# A minibinder on the strands of an RCK N-terminal domain-containing protein

The surface this binder covers is made mostly of strands and adjoining loops, with acidic side chains lying among aromatic ones. It belongs to an RCK N-terminal domain-containing protein from Candidatus Dojkabacteria, and the sequence shown may be a single domain.

Target: MVIKLENNNVSIKGKDVSVLIVTTGSTARKFADDIILSGKRVEVSESSFLVANPGEYEIKDVFVYALDTNESDEANIFSVLLEDVQVVYLNADTSEIDKSIVGQIGEDHILIMDFADDKNLDKRLKLVSDFDPAVFIPVTQDDTLAKKIANELGTDLPERESKLKYSDTDFTDDEQSMAIALLSK

Starting binder, 69 residues: GLYLNVTVIDRKTKKVVKQRFEITDFSLSRLELRELAKEYMIENGMIPDDTSNLVIIGHYTYEDDDDEQ

The two are predicted to dock like this:
């Protein structure tokens, strides 16, 4: 799978399917990927399927678990299983998640978090520890905030990459340390 | 009780099928429950065996049935 930013949104592409997760920083208003994940209603093409409400979805062999932990009737968490790689996304407003809900989401290979700002940073970084991913991808355009996040997690700040490539063989049960990855604007 | 509500959308034909399942075996995972529901719907001719054009949506509801006797 390939992960990149497109118009400040998270693009996840497999062999035969495209998934786009709409972030608060989106510069686009209409979306045409096969599967659009957004807690708010957005305009999508006729060929796209919008996931906005909490629930479980199976679309083109992609499994999506959409959760609302804020009692808002809008999903703030998406768990995406694509080609045996599990990606969990937390929106910018997600600062606390009950550990029982973390357990229901299950094992995650990649955790993506939207950092619109540094609000609730300590609480939000505790979520990284609770999920314990193999790869953590903070989404932020603020290089100072990215450095602060890496420092607080005790990791080196990597260079920004235009895209990240993963397969299920990149993840093992014996992985002992979390990697941090950054995507370019 | 606890129910799994399944909505299946055939994106090619635009046909929508809905089925509700009462959950009585709480040892089953969410994945197992979803797979059993899909198998039931295929076996009963409600959805095609080829699911490549389908969107399968599940959500859980809780209804207190004990107060209506």
């Amino acid at each position: 799978m390939v992960i990149k930013l497109e118009n400040n949104n998270v693009s996840i592409k497999g062999k035969d399917v495209s998934v786009l997760i709409v972030t608060t920083g989106s510069t686009a208003r209409k979306f045409a990927d096969d599967i659009i994940l957004s807690g708010k209603r957005v305009e999508v093409s006729e060929s796209s399927f919008l996931v906005a409400n909490p629930g479980e979805y199976e679309i083109k062999d992609v499994f999506v678990y959409a959760l609302d932990t804020n009692e808002s009737d809008e999903a703030n968490i998406f768990s995406v299983l694509l080609e045996d790689v599990q990606v969990v996304y937390l929106n910018a407003d997600t600062s606390e998640i009950d550990k029982s809900i973390v357990g229901q989401i299950g094992e995650d290979h990649i955790l993506i978090m939207d950092f619109a700002d540094d609000k609730n940073l300590d609480k939000r970084l505790k979520l990284v520890s609770d999920f314990d991913p193999a790869v953590f991808i903070p989404v932020t355009q603020d290089d100072t905030l990215a450095k602060k996040i890496a420092n607080e997690l005790g990791t080196d700040l990597p260079e920004r990459e235009s895209k990240l490539k993963y397969s299920d063989t990149d993840f093992t049960d014996d992985e002992q340390s979390m990697a941090i990855a950054l995507l370019s604007k | 009780g606890l129910y799994l509500n399944v909505t299946v959308i055939d994106r090619k034909t635009k046909k929508v099928v809905k089925q509700r399942f009462e959950i009585t075996d709480f040892s089953l995972s969410r994945l197992e429950l979803r797979e059993l529901a899909k198998e039931y719907m295929i076996e009963n001719g409600m959805i095609p065996d080829d699911t490549s054009n389908l969107v399968i949506i599940g959500h859980y509801t809780y209804e207190d049935d004990d107060d209506e006797q």

The binder's third strand pairs with the target's backbone at Glu56 and Glu58, while its first helix and a loop reach neighbouring residues. All structures and binding outcomes here are computed, not measured. Each trial alters the parent, the best design so far, and every replacement is in the binder.

## The loops and the third strand

Should I expect leucine in place of Phe26 to leave binding intact, or change it?

Prediction: Leave it intact. Neither side chain makes a lasting contact with the target from this loop, which probably explains the indifference. The parent stays.

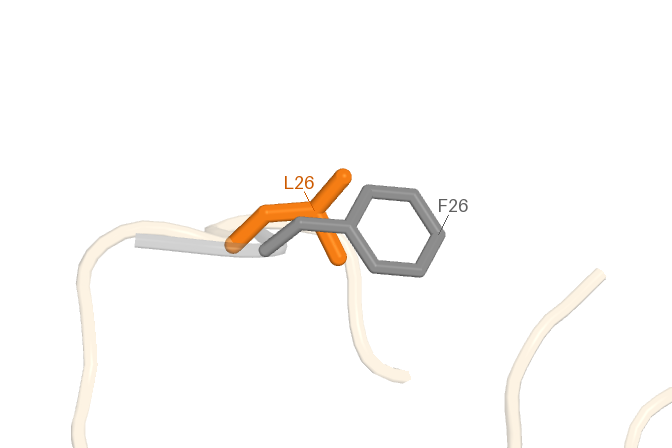
Leucine in place of Phe26, with no target residue near enough to draw; close-ups show old side chains in gray, new ones in orange and target residues in blue. In every panel, a dashed line is a polar contact in that particular model; only those that persist from model to model count as bonds in the text.

Would one anticipate weaker binding with methionine in place of Val55 and glycine in place of Ile57?

Prediction: Yes, far weaker. In the parent's third strand, Val55 rests against target Phe49 and Ile59, and Ile57 against target Tyr57. The variant cannot be placed reliably on the target. Losing two branched, strand-favoring side chains may undermine both packing and strand shape, though neither replacement can be blamed alone.

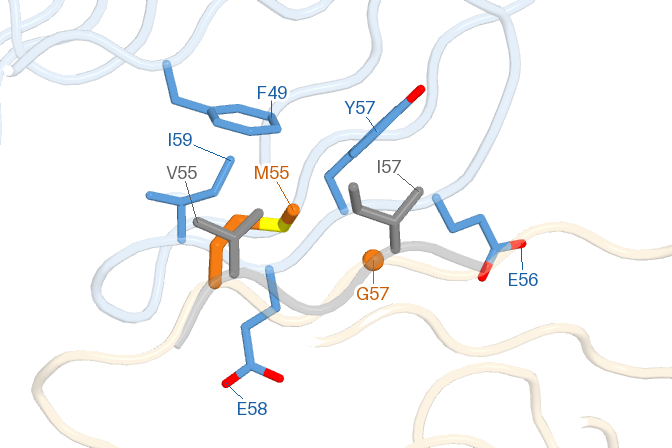
Methionine in place of Val55 and glycine in place of Ile57, with target Phe49, Tyr57 and Ile59.

Would leucine in place of Arg11, with valine in place of Ile57, make the binder better?

Prediction: Probably not; it looks unchanged. From its loop, Arg11 hydrogen-bonds to the backbone of target Glu46, Ser47 and Ser48, whereas leucine only grazes target Phe49. Valine preserves the packing against target Tyr57. The contacts do not explain why losing the hydrogen bonds costs so little. The parent stays.

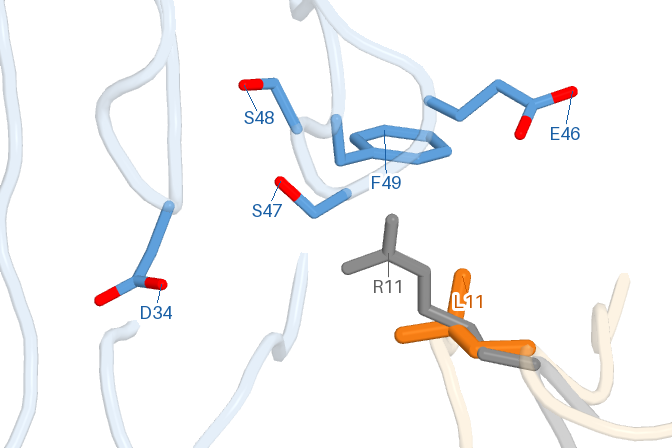
Leucine in place of Arg11, with target Glu46, Ser47, Ser48 and Phe49.

## The helix and strands around target Glu58 and Phe49

What is the call on serine in place of Lys38 with phenylalanine in place of Leu54: keep, cut, or indifferent?

Prediction: Cut; binding worsens. Lys38, on the first helix, forms a salt bridge with target Glu58, while Leu54, on the third strand, brushes target Glu58 and Ile59. No dependable bound arrangement emerges for the variant. Serine's lack of charge is a plausible cause, but the new ring could also contribute.

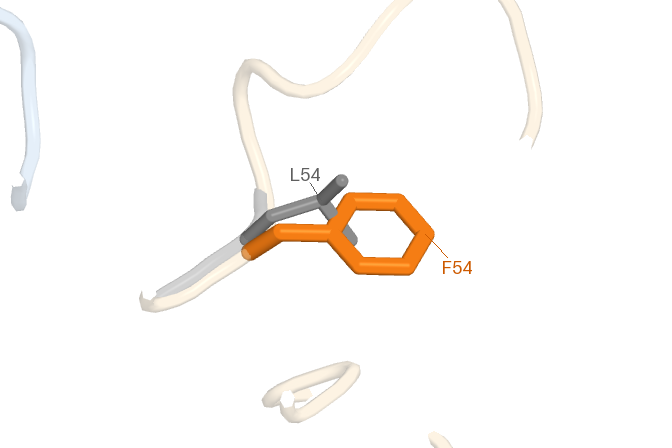
Phenylalanine in place of Leu54, with no target residue near enough to draw.

How does arginine in place of Ile9, with tyrosine in place of Leu54, stack up against the parent?

Prediction: Far behind it. Ile9, on the first strand, lightly touches target Phe49, and Leu54 is similarly peripheral. The variant's position on the target is uncertain. Such faint original contacts hardly explain so large a loss; the bulkier side chains might disturb the binder's own fold.

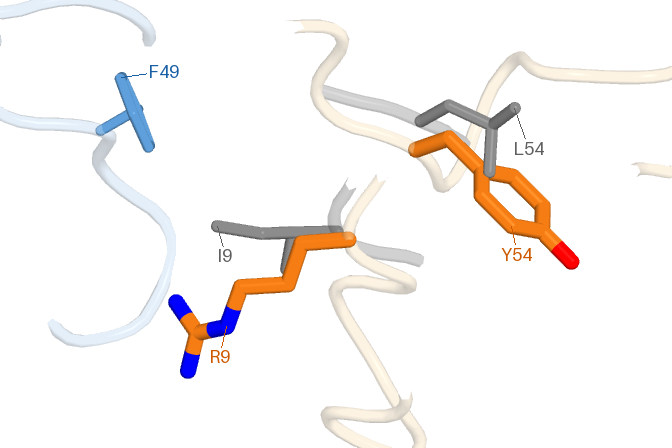
Arginine in place of Ile9 and tyrosine in place of Leu54, with target Phe49.

## Along the paired strand and its neighbours

Suppose the binder had serine in place of Gly58 and lysine in place of His59. What would happen to binding?

Prediction: It would likely improve. Serine retains glycine's backbone hydrogen bond with target Glu56. Lysine just reaches target Pro54 and Gly55, where histidine made no lasting contact. Serine may steady the strand, and lysine may suit the acidic surroundings, but their contributions cannot be separated. Both are carried forward in the new parent.

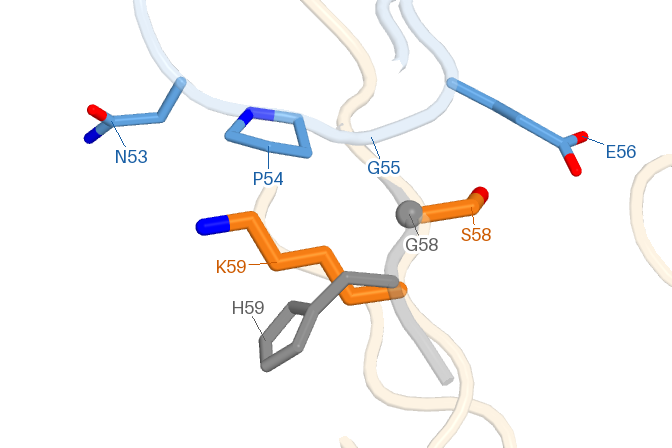
Serine in place of Gly58 and lysine in place of His59, with target Pro54, Gly55 and Glu56.

Should I expect methionine in place of Ile9 and aspartate in place of Tyr60 to leave binding intact, or change it?

Prediction: Change it, for the worse. Methionine sits more fully against target Phe49, and binder Ser58 gains a hydrogen bond to target Glu56. However, aspartate loses Tyr60's light touch on that glutamate. An added negative charge near an acidic surface may outweigh the gains.

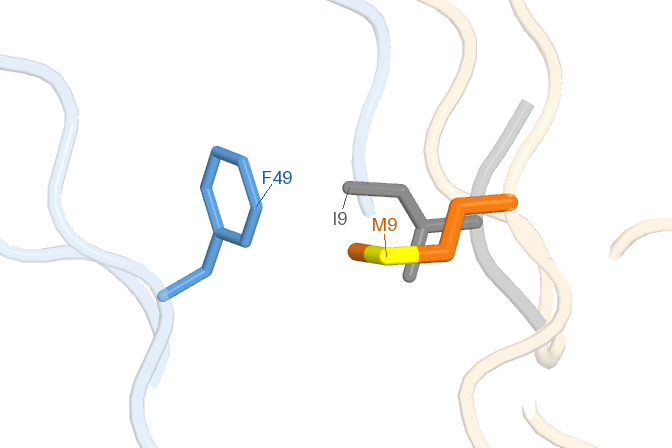
Methionine in place of Ile9, with target Phe49.

Would one anticipate weaker binding with tyrosine in place of Arg11 and lysine in place of Ile56?

Prediction: Yes, much weaker. Tyrosine lies against target Phe49 but gives up arginine's hydrogen bond to the backbone of target Ser47. Lysine keeps Ile56's backbone pairing and packing with target Glu58, and adds a salt bridge to it. These contacts leave the size of the loss unexplained, and show that an extra salt bridge does not guarantee a better design.

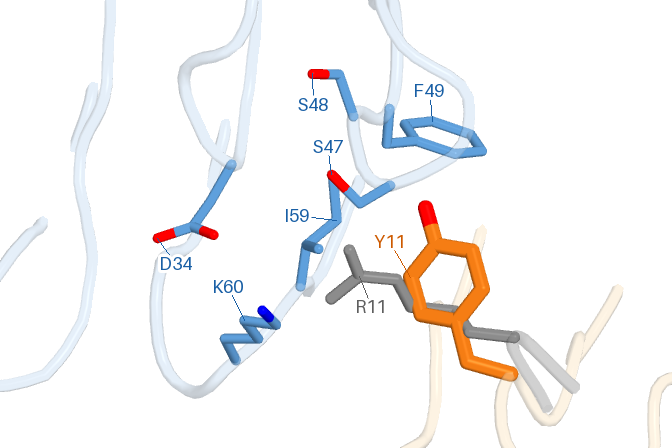
Tyrosine in place of Arg11, with target Ser47, Ser48 and Phe49.

## Around target Glu56 and Tyr57

Would asparagine in place of Arg30, with isoleucine in place of Ser58, make the binder better?

Prediction: Probably not; it looks worse. On the first helix, Arg30's salt bridge with target Glu56 becomes a hydrogen bond from neutral asparagine. Isoleucine maintains the backbone bond to the same glutamate. The lost charge pairing is a reasonable suspect, although isoleucine's bulk may matter too.

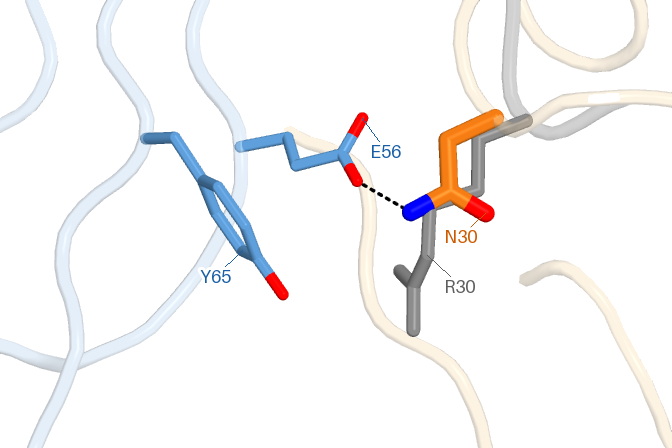
Asparagine in place of Arg30, with target Glu56 and Tyr65.

Keep, cut, or indifferent: what about alanine in place of Ile57?

Prediction: Cut; binding worsens. Alanine still meets target Tyr57, but offers the ring only a methyl group. Since valine was tolerated and glycine was part of a large loss, this position appears to favor a branched hydrophobic side chain.

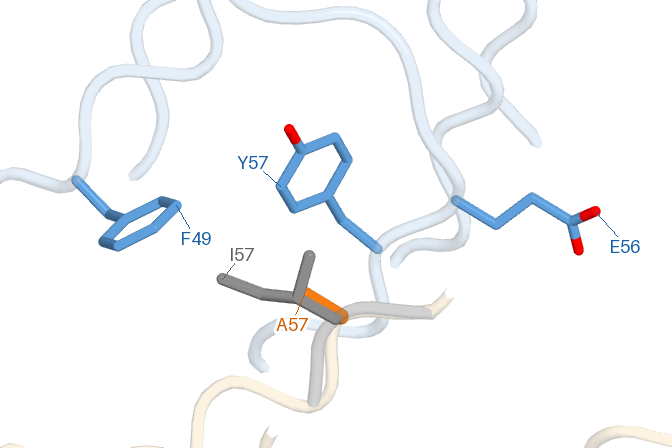
Alanine in place of Ile57, with target Phe49, Glu56 and Tyr57.

How does glutamine in place of Arg30, with glutamate in place of Ser58, compare with the parent?

Prediction: It falls far behind. The parent holds target Glu56 through Arg30's salt bridge and Ser58's backbone, while the variant has no trustworthy placement. Removing a positive charge and adding a negative one beside that glutamate probably turns attraction into repulsion.

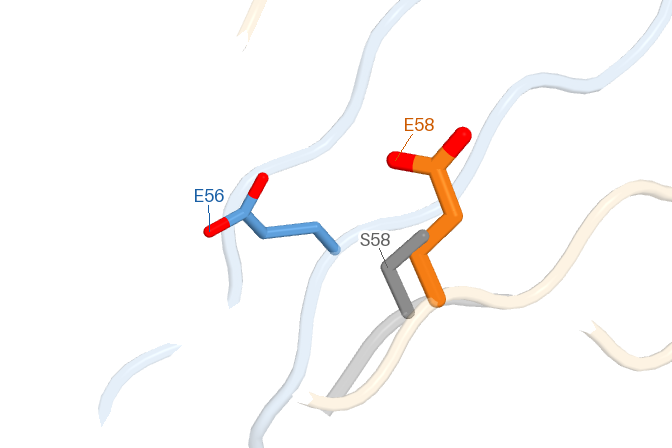
Glutamate in place of Ser58, with target Glu56.

## The flanks of the paired strand

Suppose there were tyrosine in place of both Leu54 and Ile56. What would happen to binding?

Prediction: It would probably weaken. Tyr54 still skims target Glu58 but no longer reaches target Ile59. Tyr56 keeps the backbone bond and packing with target Glu58. So small a change in contacts explains little, though every variant with a ring at binder position 54 has fared worse, always alongside another replacement.

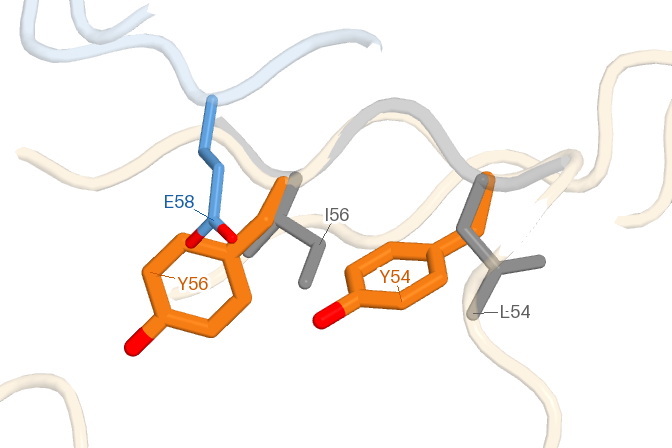
Tyrosine in place of both Leu54 and Ile56, with target Glu58.

Should I expect valine in place of Ile9 and lysine in place of Arg11 to leave binding intact, or change it?

Prediction: Change it, for the worse. The shorter valine loses the faint contact with target Phe49, while lysine retains the hydrogen bond to the backbone of target Ser47. Both replacements are conservative, and the contacts do not reveal which is responsible.

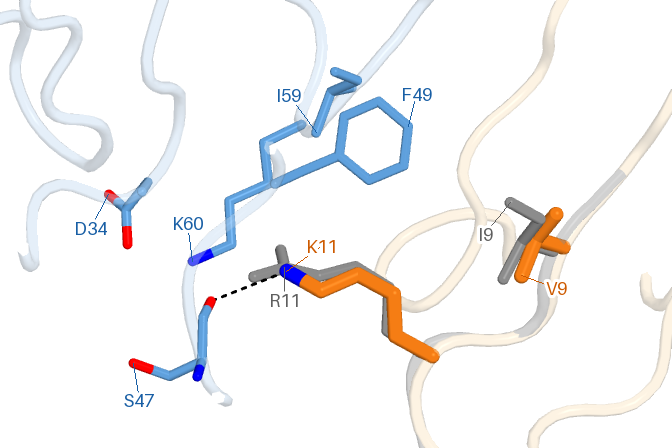
Valine in place of Ile9 and lysine in place of Arg11, with target Ser47 and Phe49.

## The helix face and the loop contact

Would one anticipate weaker binding with phenylalanine in place of Arg34?

Prediction: No; one would anticipate far better binding. Arg34, on the first helix, forms a salt bridge with target Glu56 and leans on target Phe63. Phenylalanine gives up the bridge but nestles against target Glu56, Tyr57, Glu58 and Phe63. Binder Leu31 now meets target Phe63, Lys38 presses against target Glu58, and Ser58 adds a hydrogen bond to target Glu56.

The ring probably fills this patch better, covering both aromatic surface and the glutamates' carbon stems, while Arg30 remains to supply positive charge. This variant becomes the parent.

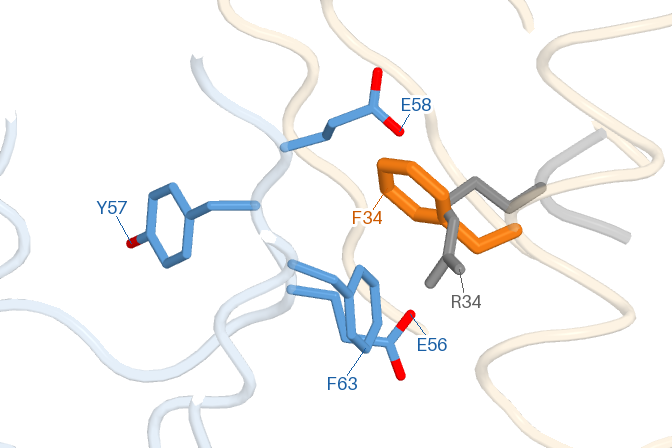
Phenylalanine in place of Arg34, with target Glu56, Tyr57, Glu58 and Phe63.

Would asparagine in place of Arg11 make the binder better?

Prediction: Probably not; it looks worse. In this parent, Arg11 hydrogen-bonds to the backbone of target Glu46, Ser47 and Ser48. Asparagine makes no lasting contact, and a new hydrogen bond from binder Thr51 to target Glu58 apparently fails to compensate. Lost reach may be the cause, although leucine's earlier tolerance, alongside valine at position 57, suggests these loop bonds are not always essential.

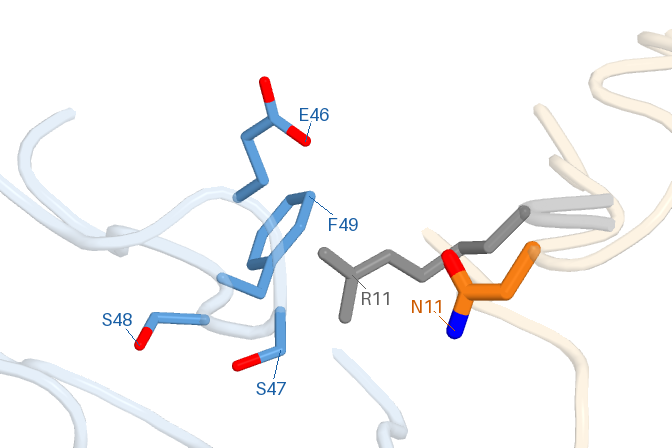
Asparagine in place of Arg11, with target Glu46, Ser47, Ser48 and Phe49.

## What this target wants

The best design has phenylalanine in place of Arg34, serine in place of Gly58 and lysine in place of His59. It is predicted to bind far better than the starting design, with a confidently modelled interface.

Final binder: GLYLNVTVIDRKTKKVVKQRFEITDFSLSRLELFELAKEYMIENGMIPDDTSNLVIISKYTYEDDDDEQ

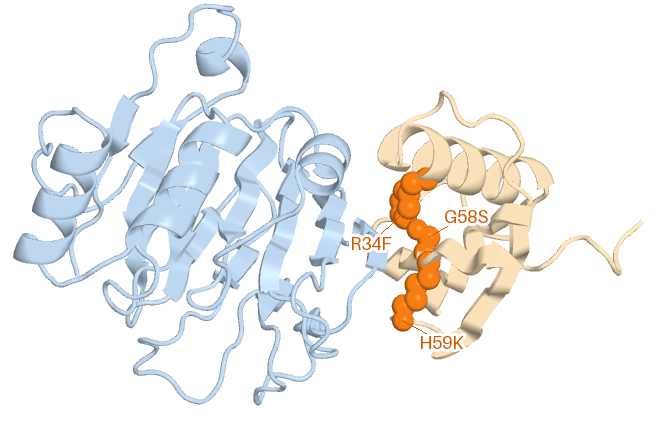
The whole final complex, with the target in pale blue, the binder in pale orange and the side chains that differ from the start as orange spheres.

The predictions favor a binder strand that pairs through Ile56 and Ser58 with the backbone of target Glu58 and Glu56. Branched hydrophobic side chains suit binder positions 55, against target Phe49 and Ile59, and 57, against target Tyr57. Serine at 58 and lysine at 59 are favored as a pair.

On the helix, the clearest preference is phenylalanine at 34, beside target Phe63. Arg30 and Lys38 flank it with positive charges for the two glutamates, though neither was tested alone. Arginine remains the safest choice at loop position 11.

The predictions argue against shrinking binder position 57 to alanine or glycine. More tentatively, because the evidence comes from paired replacements, they disfavor acidic side chains at 58 or 60, rings at 54, and departures from isoleucine at 9 or 56.